Scientist: The target is bacterial single-stranded DNA-binding protein, which coats exposed DNA strands.

Its sequence is: MRGLNKVMLIGHLGKDPEVPQLSNSTNKLAKFPLATSESYKDKSGQLITQTEWHNVVIWGNLADIASNYLKKGSHVYVEGKIRTRSYDKDGQKMWFTEIVADSFQMLDKKSDNEGGSNYDSEPQGQMSSQQSDVSNKNDDDDLPF

The starting 63-residue minibinder is: SEAELRRRADAIADEAFAQFIRESNGNANQWMSFIERWVKRRGGLSPREIDLVEDEVFERIIS

Where does it sit?

Colleague: Against strands and loops bearing aromatic and charged side chains. All the structures and binding outcomes we discuss are computed rather than measured.

Scientist: Each trial alters the baseline, the best binder so far. Glu59, in helix 3, lies near the target's Glu18. Should Glu59Arg go into affinity maturation?

Colleague: Yes; it is predicted to boost binding and joins the baseline. Arginine packs against Glu18 and forms a salt bridge, probably turning repulsion into attraction.

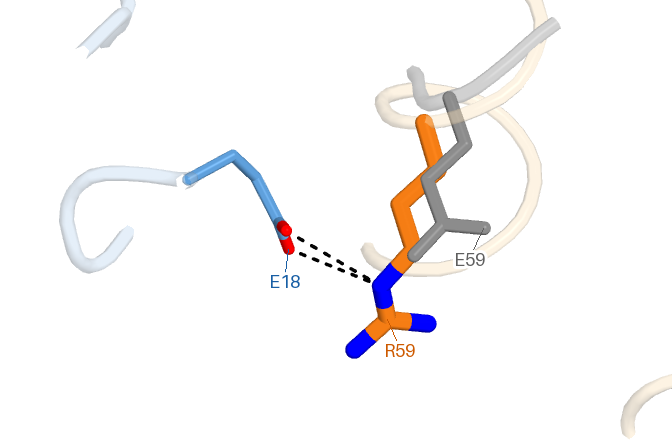
Glu59Arg beside target Glu18, with the old side chain gray, the new one orange and target residues blue. Here and below, any dashes link polar atoms that lie close in one sampled model; some don't hold up in repeat predictions, and the text doesn't count them.

Scientist: Met32, in helix 2, rests on target Trp53, while Glu54, in helix 3, pairs with target Lys15. Is Met32Ser with Glu54Phe a downgrade?

Colleague: Yes, a predicted downgrade. No reliable placement emerges. Losing methionine's cover over the aromatic ring could matter, but either swap may be responsible.

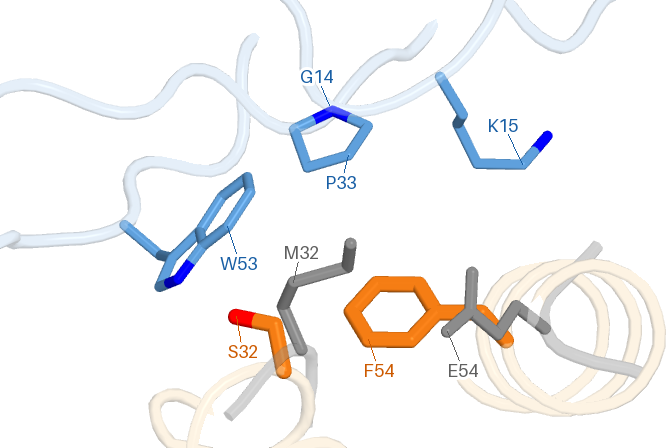
Met32Ser and Glu54Phe with target Gly14, Lys15, Pro33 and Trp53.

Scientist: Phe20, in helix 1, grazes target Met94, and Arg59 pairs with target Glu18. Does Phe20Arg with Arg59Lys hurt binding?

Colleague: Yes, it hurts predicted binding. Arg20 finds no lasting partner, and Lys59 touches Glu18 without the salt bridge. Arginine's longer reach may matter at 59, though removing Phe20 could also unsettle the fold.

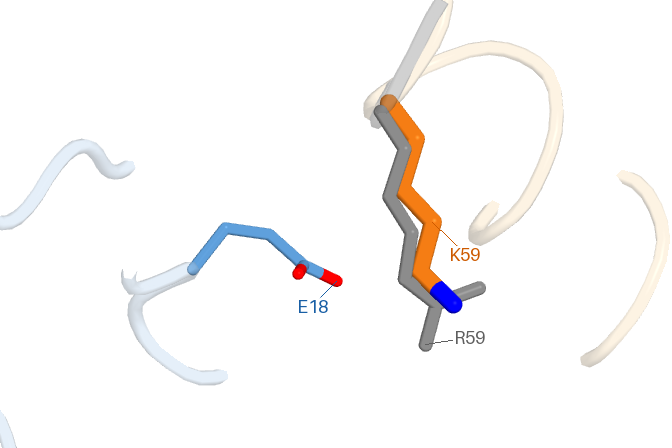
Arg59Lys beside target Glu18.

Scientist: Loop residue Gly26 hydrogen-bonds to target Trp95, backbone to backbone. Ile61, in helix 3, touches target Phe96 and bonds through its backbone to target Tyr87. Does Gly26Trp with Ile61Tyr strengthen, weaken or preserve binding?

Colleague: Weakens it greatly, by this prediction. The binder's position becomes uncertain, so contacts cannot explain it. Either large ring might be hard to accommodate.

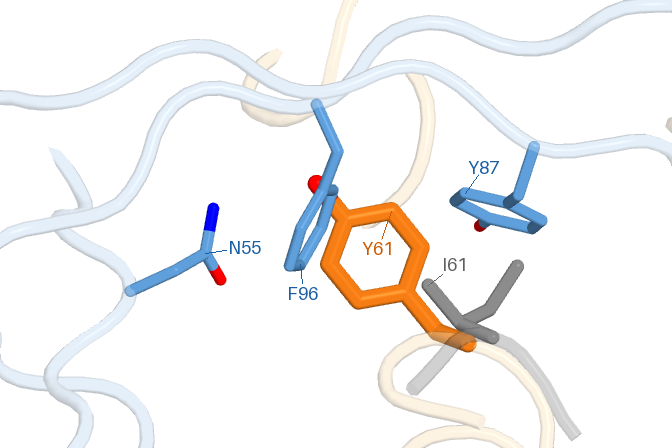
Ile61Tyr, laid onto the earlier pose, with target Asn55, Tyr87 and Phe96.

Scientist: At that same contact with target Phe96, should Ile61Val go forward?

Colleague: Yes; it is expected to boost binding and enters the baseline. Valine keeps the same contacts, so the reason is unclear; the smaller branched side chain may fit more easily.

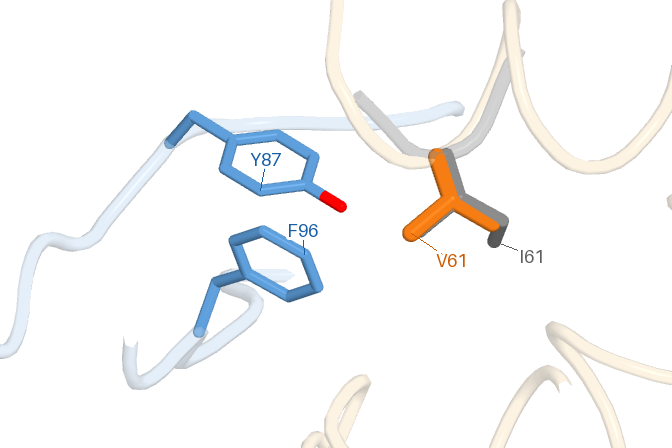
Ile61Val with target Tyr87 and Phe96.

Scientist: Ile21, in helix 1, lies against target Met94. Should Ile21Ala count as a downgrade?

Colleague: Yes, a computed downgrade. Alanine only brushes target Gln92 and is probably too short to cover the methionine.

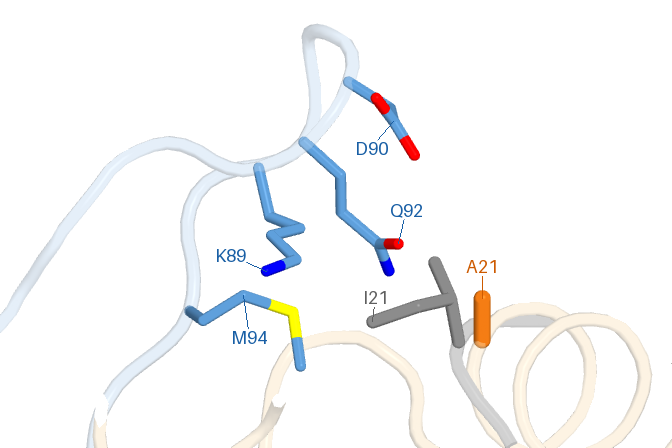
Ile21Ala with target Lys89, Asp90, Gln92 and Met94.

Scientist: Take Ile21 again, along with Glu36, which leans on target Trp53 from helix 2. Does Ile21Leu with Glu36Gln hurt?

Colleague: No, it helps predicted binding, and both swaps are kept. Leu21 meets target Lys89, Asp90 and Met94, with a backbone hydrogen bond to Gln92. Gln36 only skims Trp53. Leucine's wider packing may help, but the credit cannot be divided.

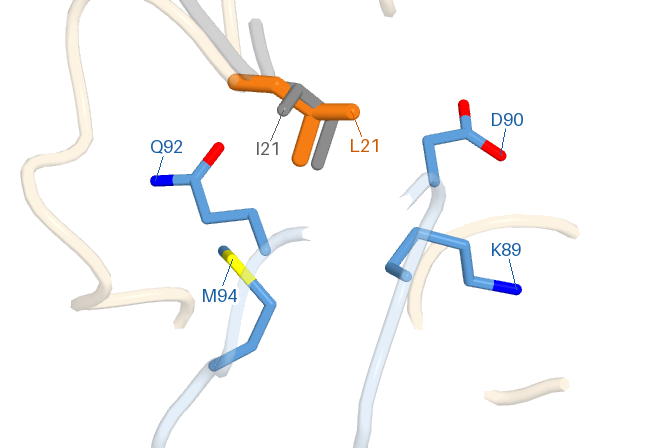
Ile21Leu with target Lys89, Asp90, Gln92 and Met94.

Scientist: The binder's Glu15, in helix 1, has no stable target contact. Its loop residue Ala28 touches target Phe96 and shares a backbone hydrogen bond with Trp95. What is your estimate for Glu15Arg with Ala28Leu?

Colleague: Stronger binding, by this prediction, so both join the baseline. Leu28 keeps those contacts and adds target Met94, while Arg15 remains unengaged. Binder Gln36 gains a hydrogen bond to target Trp53, and Leu21 retains only its Met94 contact. Extra hydrophobic burial is a plausible reason, though the charge change may contribute.

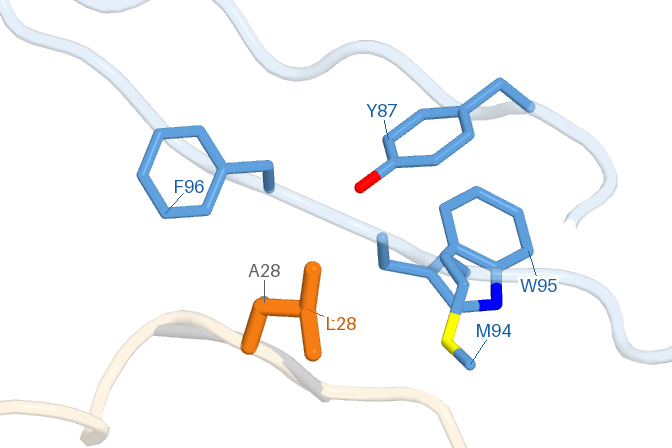
Ala28Leu with target Tyr87, Met94, Trp95 and Phe96.

Scientist: Next to that leucine, Asn27 lightly touches target Trp95. Should Asn27Gly with Leu28Tyr go into maturation?

Colleague: No; the pair is predicted to undermine binding severely. Tyr28 keeps leucine's contacts and adds target Tyr87, so contacts don't explain the loss. Glycine may loosen the loop, or tyrosine may strain it.

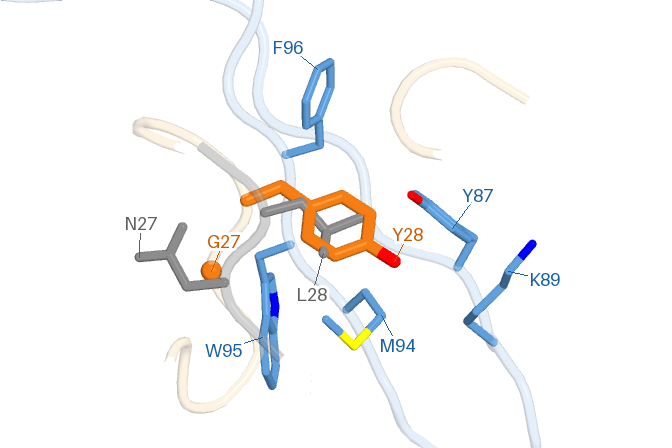
Leu28Tyr and Asn27Gly with target Tyr87, Met94, Trp95 and Phe96.

Scientist: Asp51, in helix 3, forms salt bridges with target Lys15 and Lys72, plus a backbone hydrogen bond to Lys15. Is Asp51Tyr a downgrade?

Colleague: Yes, a large one, as modelled. Tyrosine hardly reaches Lys15, and binder Gln36 loses target Trp53. A compact negative group between the lysines probably anchors this region.

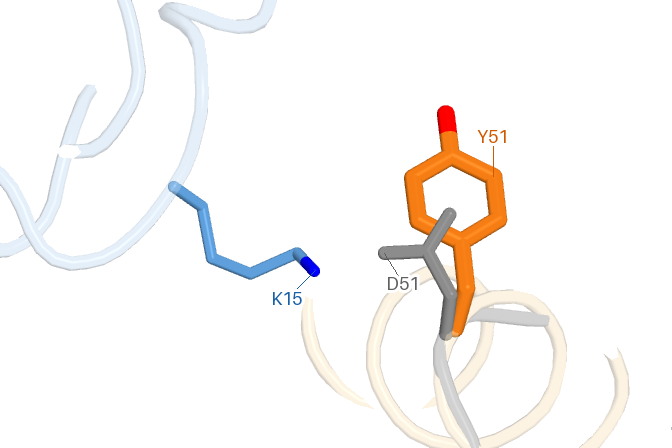
Asp51Tyr beside target Lys15, with the old binder laid onto the new pose.

Scientist: Leu28 covers target Met94 and Phe96, and Asp55, in helix 3, pairs with target Lys15. Does Leu28Ala with Asp55Ser hurt?

Colleague: Yes, modelled binding suffers. Alanine keeps the same partners, and serine replaces the salt bridge with a hydrogen bond. Less buried surface, less charge attraction or both could account for it.

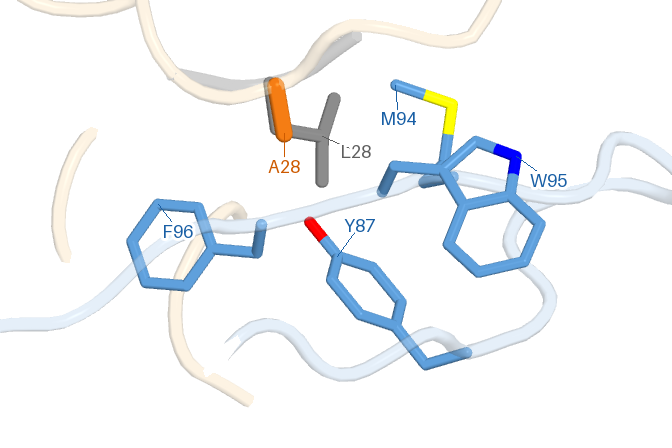
Leu28Ala with target Tyr87, Met94, Trp95 and Phe96.

Scientist: Glu54 lies along target Lys15 and forms a salt bridge with it. Would Glu54Gln strengthen, weaken or preserve binding?

Colleague: Roughly preserve it, by this prediction, and the baseline keeps Glu54. Glutamine retains the packing without the bridge, perhaps because the binder's Asp51 and Asp55 supply enough charge.

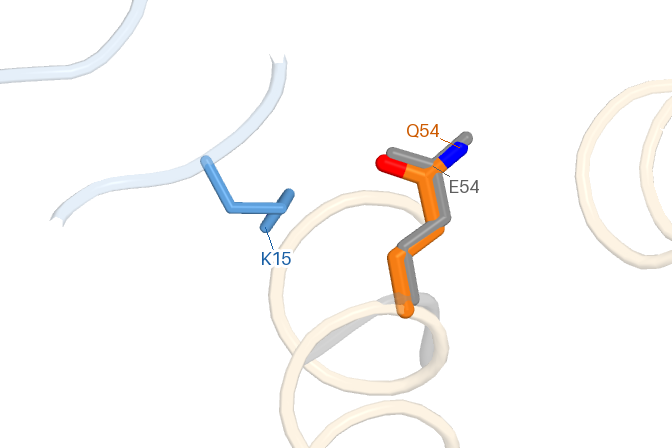
Glu54Gln beside target Lys15.

Scientist: Return to Gly26 and its backbone bond with target Trp95. Should Gly26Trp alone go forward?

Colleague: No; predicted binding falls sharply, with no dependable pose. The loop probably needs glycine's small size or unusual backbone angles. This swap could explain the earlier loss with Ile61Tyr, leaving that tyrosine's effect unknown.

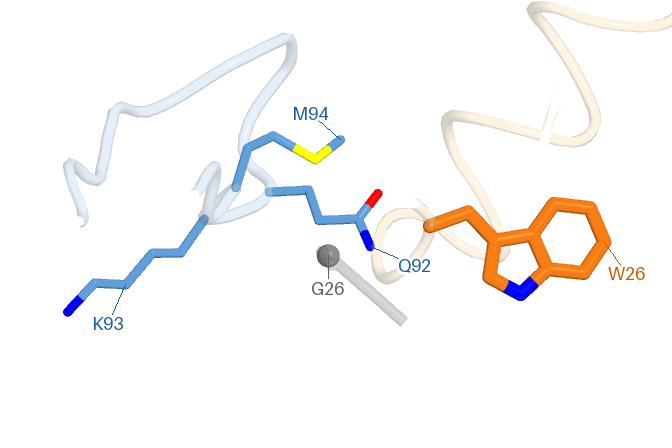
Gly26Trp, laid onto the earlier pose, with target Gln92, Lys93 and Met94.

Scientist: Gln36 both rests on target Trp53 and hydrogen-bonds to it. Is Gln36Phe a step down?

Colleague: Yes, a steep one in the predictions. Phenylalanine makes no consistent target contact. A flexible polar side chain seems to suit this spot better than a second ring.

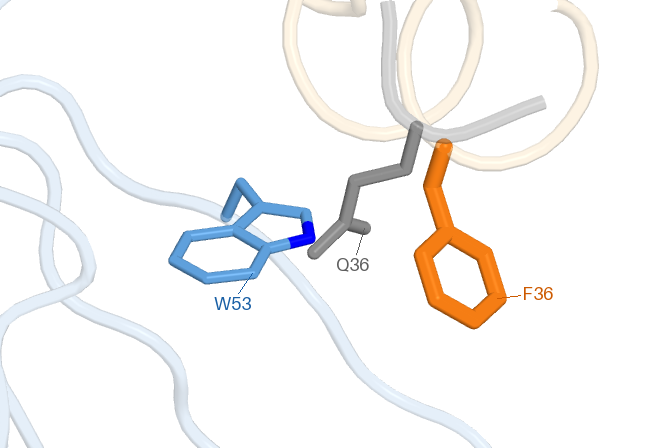
Gln36Phe beside target Trp53.

Scientist: Loop residue Asn29 hydrogen-bonds to the backbone and side chain of target Thr97, and Arg59 pairs with target Glu18. Does Asn29Leu with Arg59Tyr hurt?

Colleague: Yes, it hurts computed binding badly. Leu29 loses Thr97, making a backbone hydrogen bond to target Asn55 instead. Tyr59 touches and hydrogen-bonds to Glu18 but offers no charge. Either loss could be responsible.

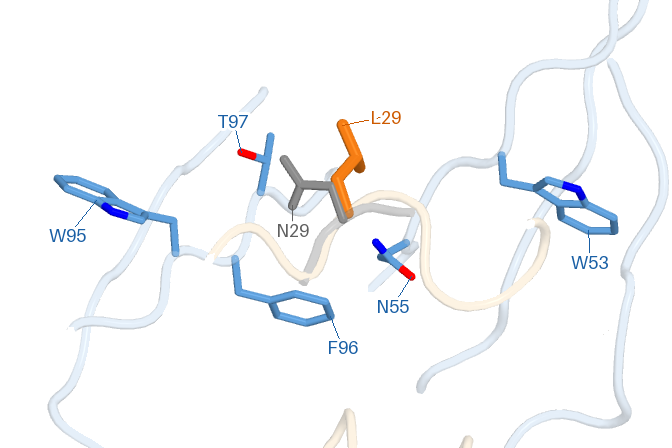
Asn29Leu with target Trp53, Asn55, Trp95, Phe96 and Thr97.

Scientist: Leu21 sits against target Met94. What is your best estimate for Leu21Phe?

Colleague: Weaker binding, as computed. Phenylalanine keeps Met94 and adds target Lys89, so the contacts offer no explanation. A rigid ring may fit less comfortably than a branched chain.

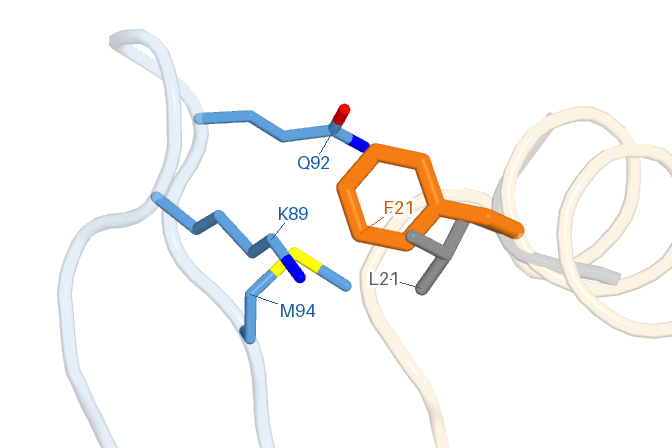
Leu21Phe with target Lys89, Gln92 and Met94.

Scientist: Asp55 pairs with target Lys15, while Phe58, also in helix 3, nestles among target Lys15, Glu18, Lys31, Phe32 and Pro33. Should Asp55Trp with Phe58Met go into maturation?

Colleague: No; it is expected to undermine binding greatly. Trp55 spreads along target Lys15 through Glu18 without a salt bridge, and Met58 misses target Lys31 and Phe32. The new packing apparently cannot replace the lost charge, the lost ring or both.

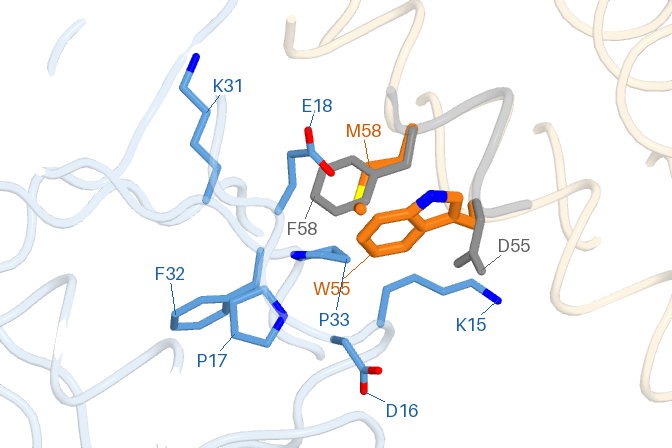
Phe58Met and Asp55Trp with target Lys15 through Glu18 and Lys31 through Pro33.

Scientist: Which design comes out best overall?

Colleague: The one carrying Glu15Arg, Ile21Leu, Ala28Leu, Glu36Gln, Glu59Arg and Ile61Val. It is predicted to bind far better than the start, with a confidently modelled interface.

Its sequence is: SEAELRRRADAIADRAFAQFLRESNGNLNQWMSFIQRWVKRRGGLSPREIDLVEDEVFRRVIS

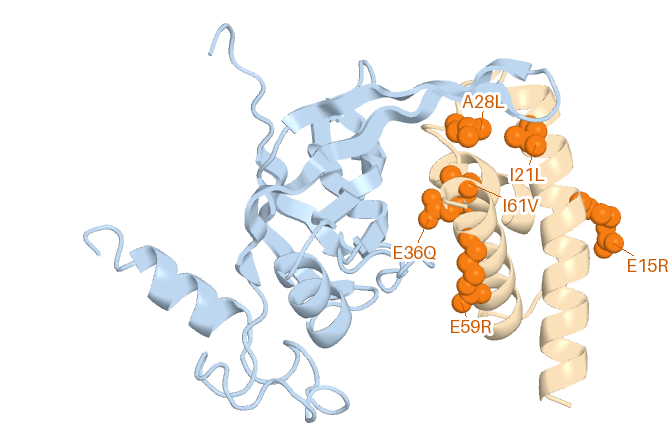
The final complex, with the target pale blue, the binder pale orange and side chains that differ from the start as orange spheres.

Scientist: So what does this target want from a binder?

Colleague: Along helix 3, the predictions favor matched charges: Asp51 between target Lys15 and Lys72, Arg59 opposite target Glu18, and probably Asp55, while position 54 tolerates neutral glutamine. Nearby, they favor compact Val61 against target Phe96. In helix 2, polar Gln36 suits target Trp53, and Trp31, never varied, meets target Pro33, Asn55 and Phe96.

The binder's loop pairs its backbone with target Trp95, apparently relying on Gly26, while medium aliphatic side chains at 21 and 28 cover target Met94. The binder's Asn29 supplies hydrogen bonds, Met32 hydrophobic cover and Phe58 aromatic packing, though the evidence for these, as for 28 and 55, comes only from paired swaps.

The predictions argue against aromatic replacements at binder positions 21, 26, 36 and 51, trimming 21 to alanine, or placing an acid at 59. Touching more of the target does not by itself improve predicted binding.